An aspartate stood out on a largely nonpolar helix face of the Tir chaperone protein (CesT) from Chromobacterium, in the middle of the site covered by the nanobody described here. All structures and binding outcomes below were computed predictions, and none was measured experimentally.

Target sequence: MHDLTAFHHCAAELLRHLGFDAPQPAAGQEVVSLTVEQRFTLHLGAIDQDSWFMQADLGDALPSPSAALLERALRGNQIAARPWQPVAALDTEGRLGCWLRLPSHGVDLPMLAAALDALIAAAEDLLGQAEAALPR

Starting nanobody: QVQLQESGGGLVQPGGSLRLSCAASGSDFNIFAMGWYRQAPGKQREQVATIFSEDYTIYADSVKGRFTISRDNAKNTVYLQMNSLKPEDTAVYYCNARGFSSSGRLRSSWGQGTQVTVSS

Co-folded model of the target and the binder:
Amino acid sequence: MHDLTAFHHCAAELLRHLGFDAPQPAAGQEVVSLTVEQRFTLHLGAIDQDSWFMQADLGDALPSPSAALLERALRGNQIAARPWQPVAALDTEGRLGCWLRLPSHGVDLPMLAAALDALIAAAEDLLGQAEAALPR
Amino acid sequence: QVQLQESGGGLVQPGGSLRLSCAASGSDFNIFAMGWYRQAPGKQREQVATIFSEDYTIYADSVKGRFTISRDNAKNTVYLQMNSLKPEDTAVYYCNARGFSSSGRLRSSWGQGTQVTVSS
């Protein structure tokens, strides 16, 4: 239904830039995923004709996030003067993650790299805070 | 495994300048972002400047127009030129590099930090 050619091209370009193979996605494939050291999964996806997203899914690493972690995640969502600010959220199944929206046009490789950097920093901050709170 | 070595910190008066350097060595992964963060006592570490290409850099609003990040790809080194320094710039400055290994492992490498102190 949607023309995904630009999305597939940009996703492949990003993956190759990161040093991965970029197999051809299926024609209707709306999400491309990368598992990162089994700590979290990165998704790059098409929302609609005008918007894409990047998401870090932390649900496997943090299956039962504490209330203190969730409060800190919400505090981090406060509007900040940064070019890319991922939003921390729980999905409908209670999985913690963070995500950001990207325009589908005018996107180039350095912009994708900057968005990815911001997303990874947010994911690592959430993981690091959870690890620091572990008992023992 | 990337090792990052910062240099160039020190004590300087307000209005002065410093240039920080960060050399990356031993790399066997694809670095896609290099930059500088800083942390003042009692505060969270914050992004100062990150370079993704010669034409795409990001700066914290508090340093725009005063700080310039650059990269020498032949030396795998980034520089932070810090002009018009203010007491509020006092912090430990950390170099950061992010990349992926050929086996798909994310590497977020940090330097040891270099102190910058701006005081009269």

Residues were numbered sequentially along each chain, not by an antibody scheme. The aspartate, target D117, lay against binder F32 and A33 of CDR1 and F52 of CDR2. In CDR3, R98 formed salt bridges with target D117 and E124, while F100 rested on a neighbouring hydrophobic patch. Each variant was made from the parent sequence, meaning the best design up to that point, and compared with it.

With F52L and S53L in CDR2, computed binding went down. L52 kept the phenylalanine's contacts with target A113, A114 and D117, while position 53 exchanged target P110 for L109 and A113. Binder N30 also lost its hydrogen bond to the backbone of target L18, so the cost may have extended beyond CDR2.

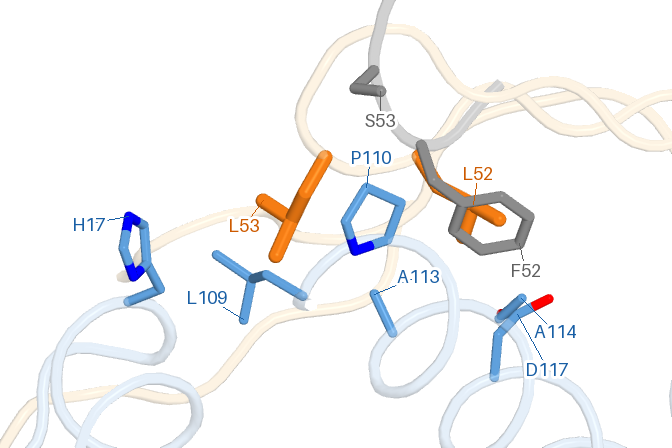
F52L and S53L near target P110, A113 and D117, with old side chains gray, new ones orange and target residues blue. Each close-up shows one of several predicted models, with close polar atoms joined by dashes; the description keeps to bonds found in a majority of the models.

Y56H in CDR2 and F100Q in CDR3 sent computed binding far down. Y56 had covered target P110, M111 and A114, and F100 the patch of L18, F20, L34, V36 and I120. The variant had no reliable placement, but more polar side chains plausibly suited these greasy surfaces poorly.

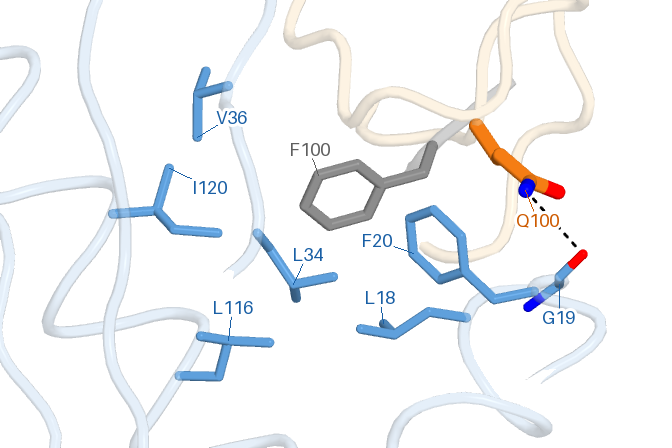
F100Q beside target L18, F20, L34, V36 and I120.

When S53Y was paired with S101T in CDR3, computed binding dropped steeply. The serines had touched target P110 and grazed target F20, respectively. Tyrosine may have been too bulky, though with no dependable model of the complex neither replacement could be blamed.

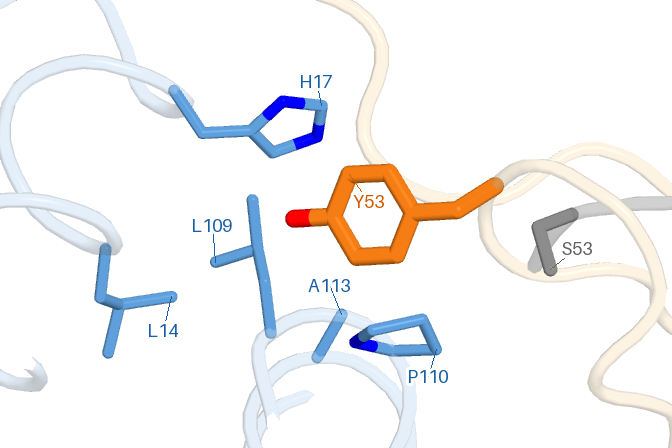
S53Y with target H17, L109, P110 and A113.

The CDR3 replacements R107K and S108A also took computed binding far down, leaving the nanobody's position uncertain. R107 had made no steady contact, whereas S108 had hydrogen-bonded to target E124. Alanine lacks the hydroxyl for that bond, making it the likelier cause.

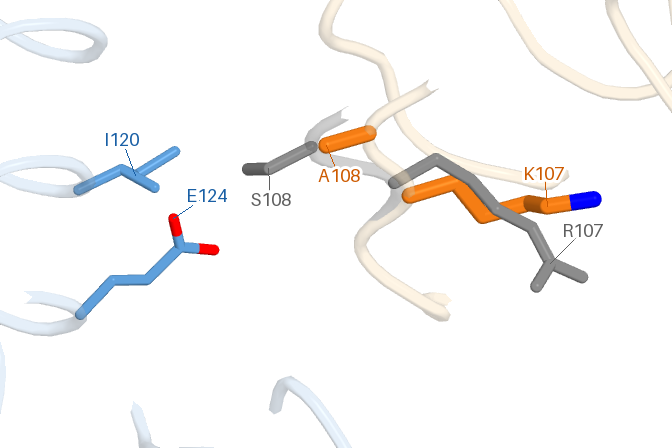
R107K and S108A near target I120 and E124.

For F32W with S53D, computed binding went down. Tryptophan met the same target residues as phenylalanine: L18, A113, L116, D117 and I120. D53 left target P110 for a hydrogen bond to H17, and binder A33 lost contact with target D117. The new bond apparently did not offset the other changes.

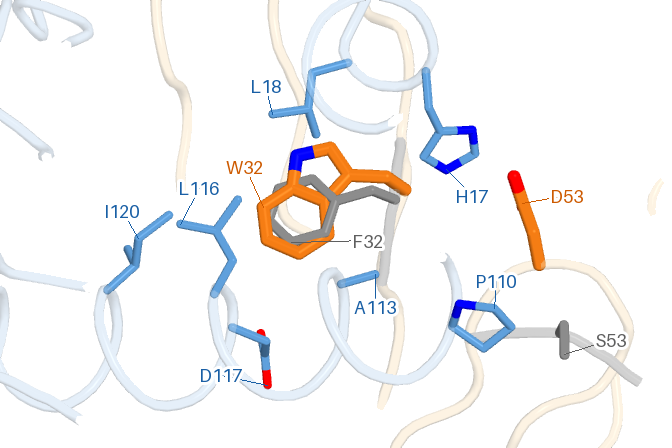
F32W and S53D among target H17, L18, P110 and D117.

F52S and Y56F together lowered computed binding greatly, and no clear bound arrangement emerged. Position 56 lost only a hydroxyl, but position 52 lost the whole ring that had covered target A113, A114 and D117, probably the greater sacrifice.

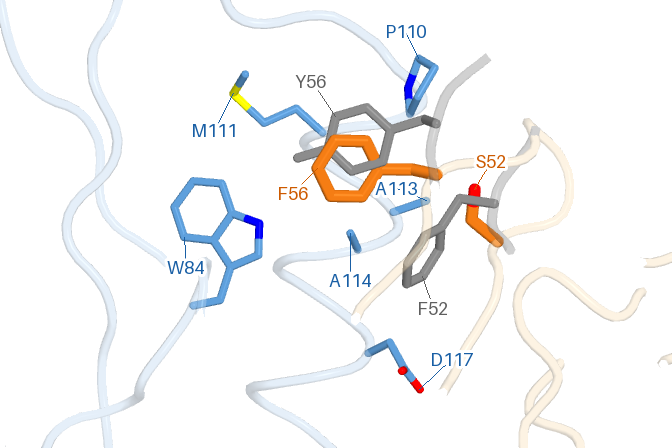
F52S and Y56F by target P110, M111, A114 and D117.

Combining F52N with L106W in CDR3 drove computed binding far down. L106 had lain against target F40 and I120. A small polar residue at 52 or crowding at 106 could have been responsible, but the variant could not be placed well enough to tell.

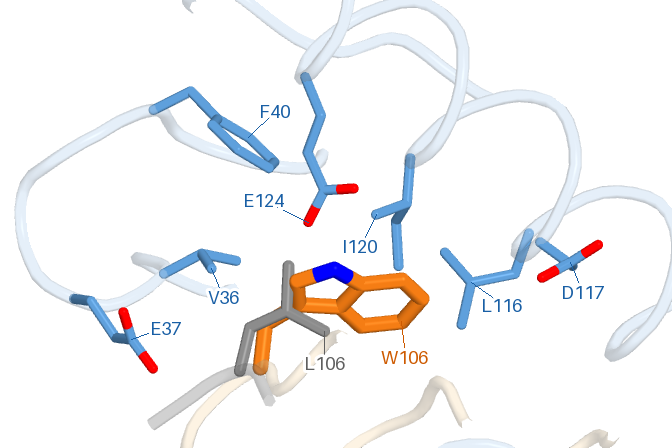
L106W, with the variant laid onto the parent's pose, near target V36, F40 and I120.

After F52I and R98V, computed binding went down. The nanobody adopted a different pose, with I52 on target C10 and L109, and V98 on target L109 and P110. Valine could not reproduce the salt bridges to target D117 and E124, which may have helped set the original orientation.

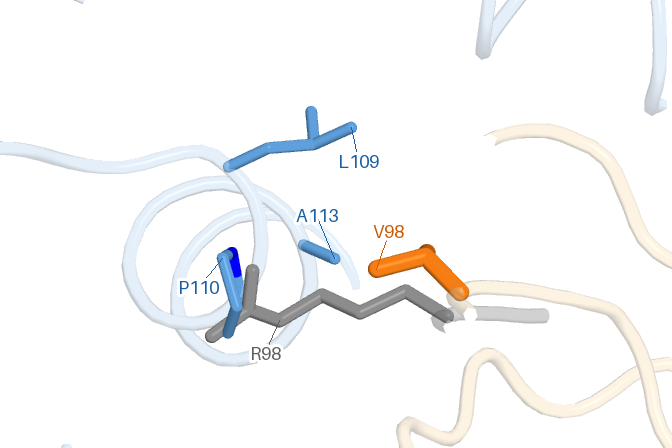
R98V, with the old binder laid onto the new pose, near target L109, P110 and A113.

The variant carrying F32S and R107Q showed a large fall in computed binding and had no trustworthy pose. F32 had spanned the gap between target L18 and the D117 helix, while R107 had lacked a steady partner, so losing the ring seemed the more likely explanation.

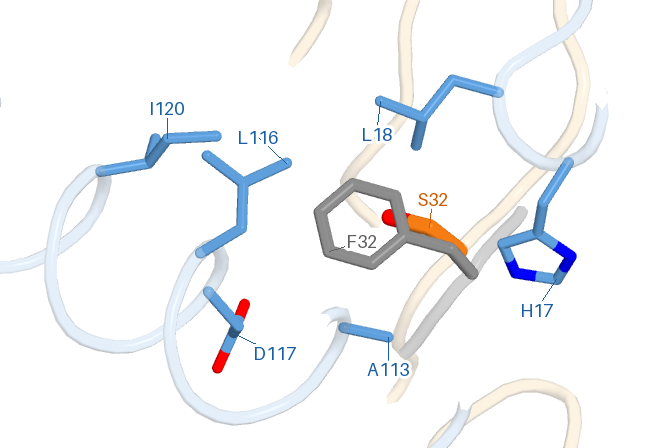
F32S facing target L18, A113, L116, D117 and I120.

With I58E in CDR2 and S108T in CDR3, computed binding went up. E58 lay against target P83, as isoleucine had. T108 kept the hydrogen bond to target E124 and also packed against it, consistent with threonine retaining a hydroxyl while adding a methyl group. Binder R98 gained a hydrogen bond to the backbone of target D117, although F32 lost contact with target A113. Neither replacement was tested alone, and both entered the parent sequence.

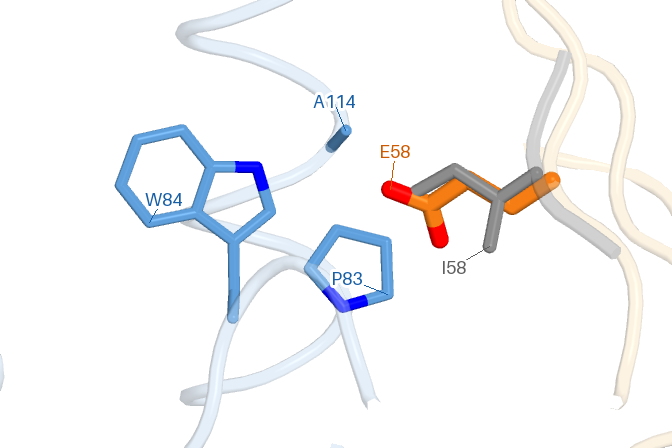
I58E beside target P83, W84 and A114.

F100V and R105V, both in CDR3, raised computed binding again. V100 kept target L18 and F20 but no longer reached L34 or I120, and position 105 traded a salt bridge with target E37 for simple packing. Elsewhere, framework Q44 gained a hydrogen bond to target R72 and F32 regained target A113. Against this, R98 lost its backbone bond, L106 left target I120, and E58 came near the like charge of target D117. These mixed changes did not clearly explain the gain. Both valines joined the parent sequence.

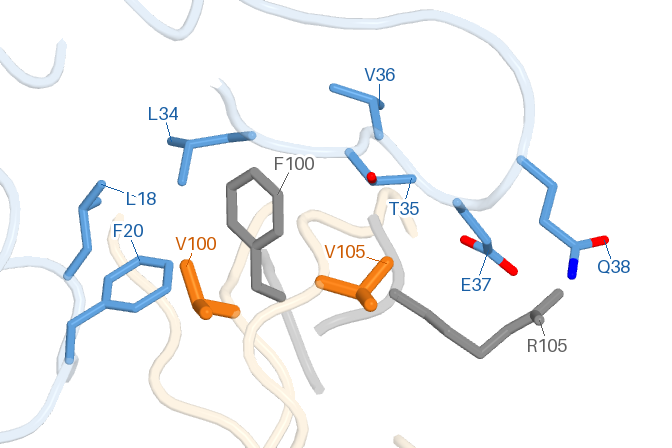
F100V and R105V with target L18, F20, L34 and E37.

S53N and Y56W brought computed binding down. N53 only brushed target H17, and W56 kept target P110 but exchanged M111 and A114 for H17, L109 and A113. Binder Y37 and T50 gained hydrogen bonds to target D117, yet N30 lost its bond to the target H17 backbone and F32 lost A113 and L116. The larger ring may have unsettled CDR1.

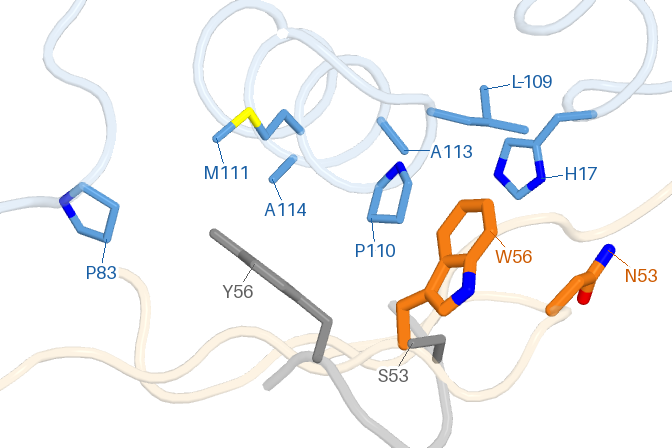
S53N and Y56W near target H17, L109, P110 and M111.

On making Y56F and the reversion V100F, computed binding went down. F56 kept the tyrosine's partners and F100 recovered target L34 and I120. However, the pose shifted, and hydrogen bonds from N30 to target L18 and from Q44 to target R72 disappeared. Extra packing and a new bond from E58 to target W84 apparently did not compensate.

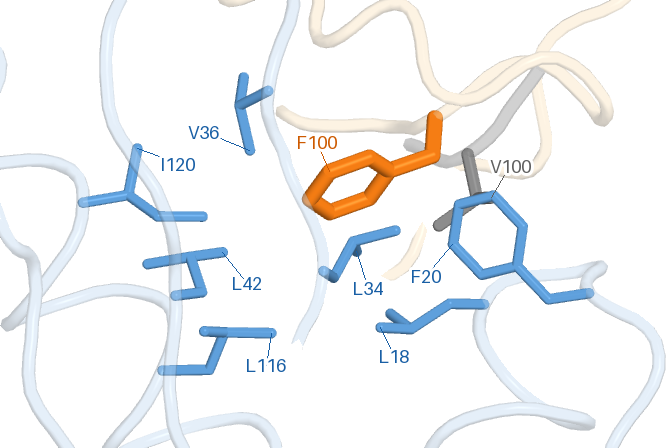
V100F against target L18, F20, L34 and I120.

In CDR1, N30D with F32L cut computed binding sharply, and the complex could not be modelled with confidence. N30 had hydrogen-bonded to the backbone of target H17 and L18. Aspartate lacks asparagine's amide donor and leucine lacks phenylalanine's broad face, so either replacement could have mattered.

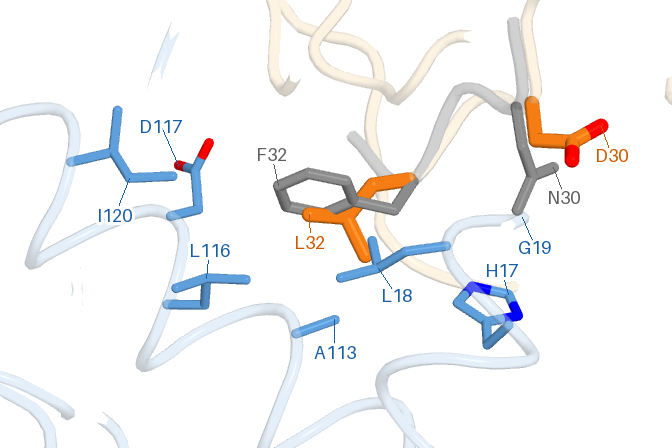
N30D and F32L beside target H17, L18, L116 and D117.

V100F, this time with R107S, left computed binding about level. F100 again covered the wider hydrophobic patch, and R98 regained its backbone bond. The pose shifted, N30 and Q44 lost their hydrogen bonds, and S107 gave up the contact that R107 by then made with target E37. Gains and losses may have cancelled, and the parent sequence was retained.

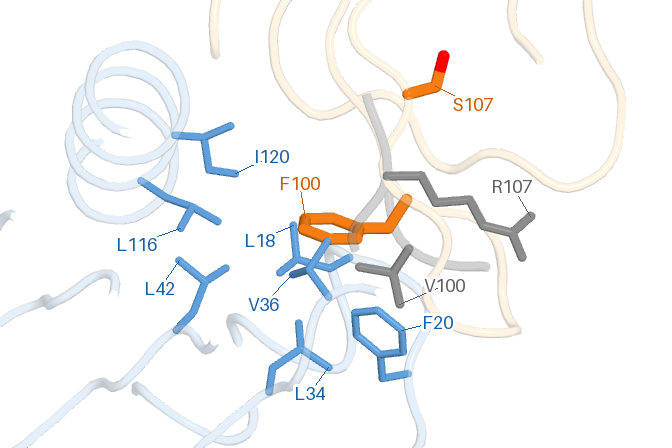
V100F and R107S with target L18, F20, V36 and I120.

With L106I and T108P, computed binding went far down. Like the parent's leucine, I106 packed against target L34 and V36 and made backbone hydrogen bonds with T35 and E37. P108 touched target V36 and E124 but lost the hydrogen bond to E124, and F32 lost target A113 and D117. Proline, rigid and without a donor, was the more plausible cause.

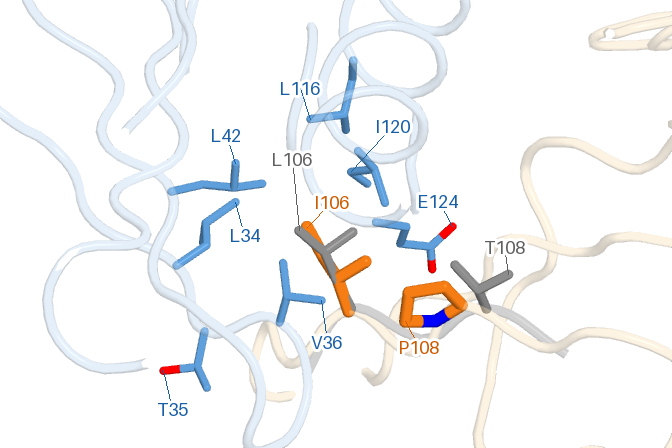
L106I and T108P along target L34, T35, V36 and E124.

N30F and V105L produced a large drop in computed binding. F30 still touched target H17 and L18 but could not hydrogen-bond to their backbone, a likely source of the penalty. Position 105 also moved from target E37 to T35, and F32 lost target D117.

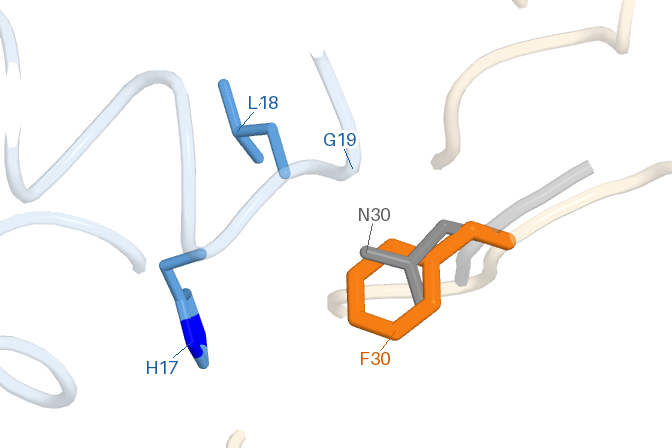
N30F next to target H17, L18 and G19.

Under F32R and F52G, computed binding fell steeply, and no credible pose remained. Both rings that had flanked target D117 were gone. Arginine might in principle have paired with that aspartate, but apparently could not make up for the lost nonpolar packing.

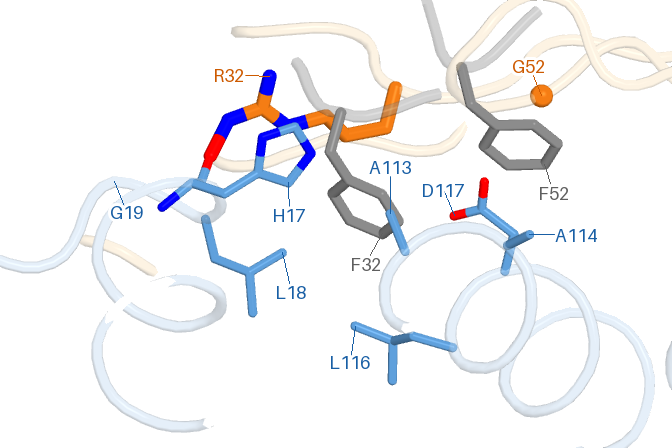
F32R and F52G around target L18, A113, A114 and D117.

The best design overall carried I58E, F100V, R105V and S108T. Its computed binding was far above that of the starting nanobody, and its interface was predicted with moderate confidence.

Final sequence: QVQLQESGGGLVQPGGSLRLSCAASGSDFNIFAMGWYRQAPGKQREQVATIFSEDYTEYADSVKGRFTISRDNAKNTVYLQMNSLKPEDTAVYYCNARGVSSSGVLRTSWGQGTQVTVSS

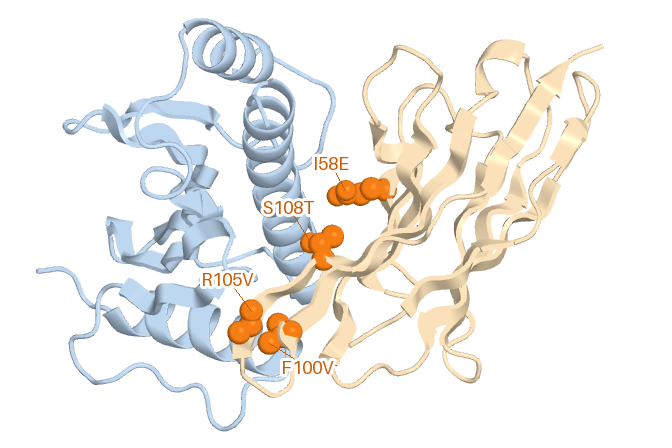
The final complex, with the target pale blue, the binder pale orange and side chains differing from the start as orange spheres.

Overall, the predictions favored a binder that surrounded target D117 with phenylalanines at 32 and 52 and an arginine at 98 that also reached target E124. Around this core they favored asparagine at 30 for the backbone of target H17 and L18, a small serine at 53 and tyrosine at 56 over target P110, and a hydroxyl at 108 for E124. In the best design, L106 lay along the target strand at L34 to V36, held by packing and backbone hydrogen bonds. Position 100 accommodated either valine or phenylalanine on the hydrophobic patch, and the gains from E58 with T108 and V100 with V105 were seen only as pairs.

The predictions disfavored variants that replaced the phenylalanines at 32 or 52, enlarged 53, removed the charge at 98, put glutamine at 100, or gave up hydrogen bonding at 30 or 108. Because every variant carried two replacements, these preferences for single positions remained inferences.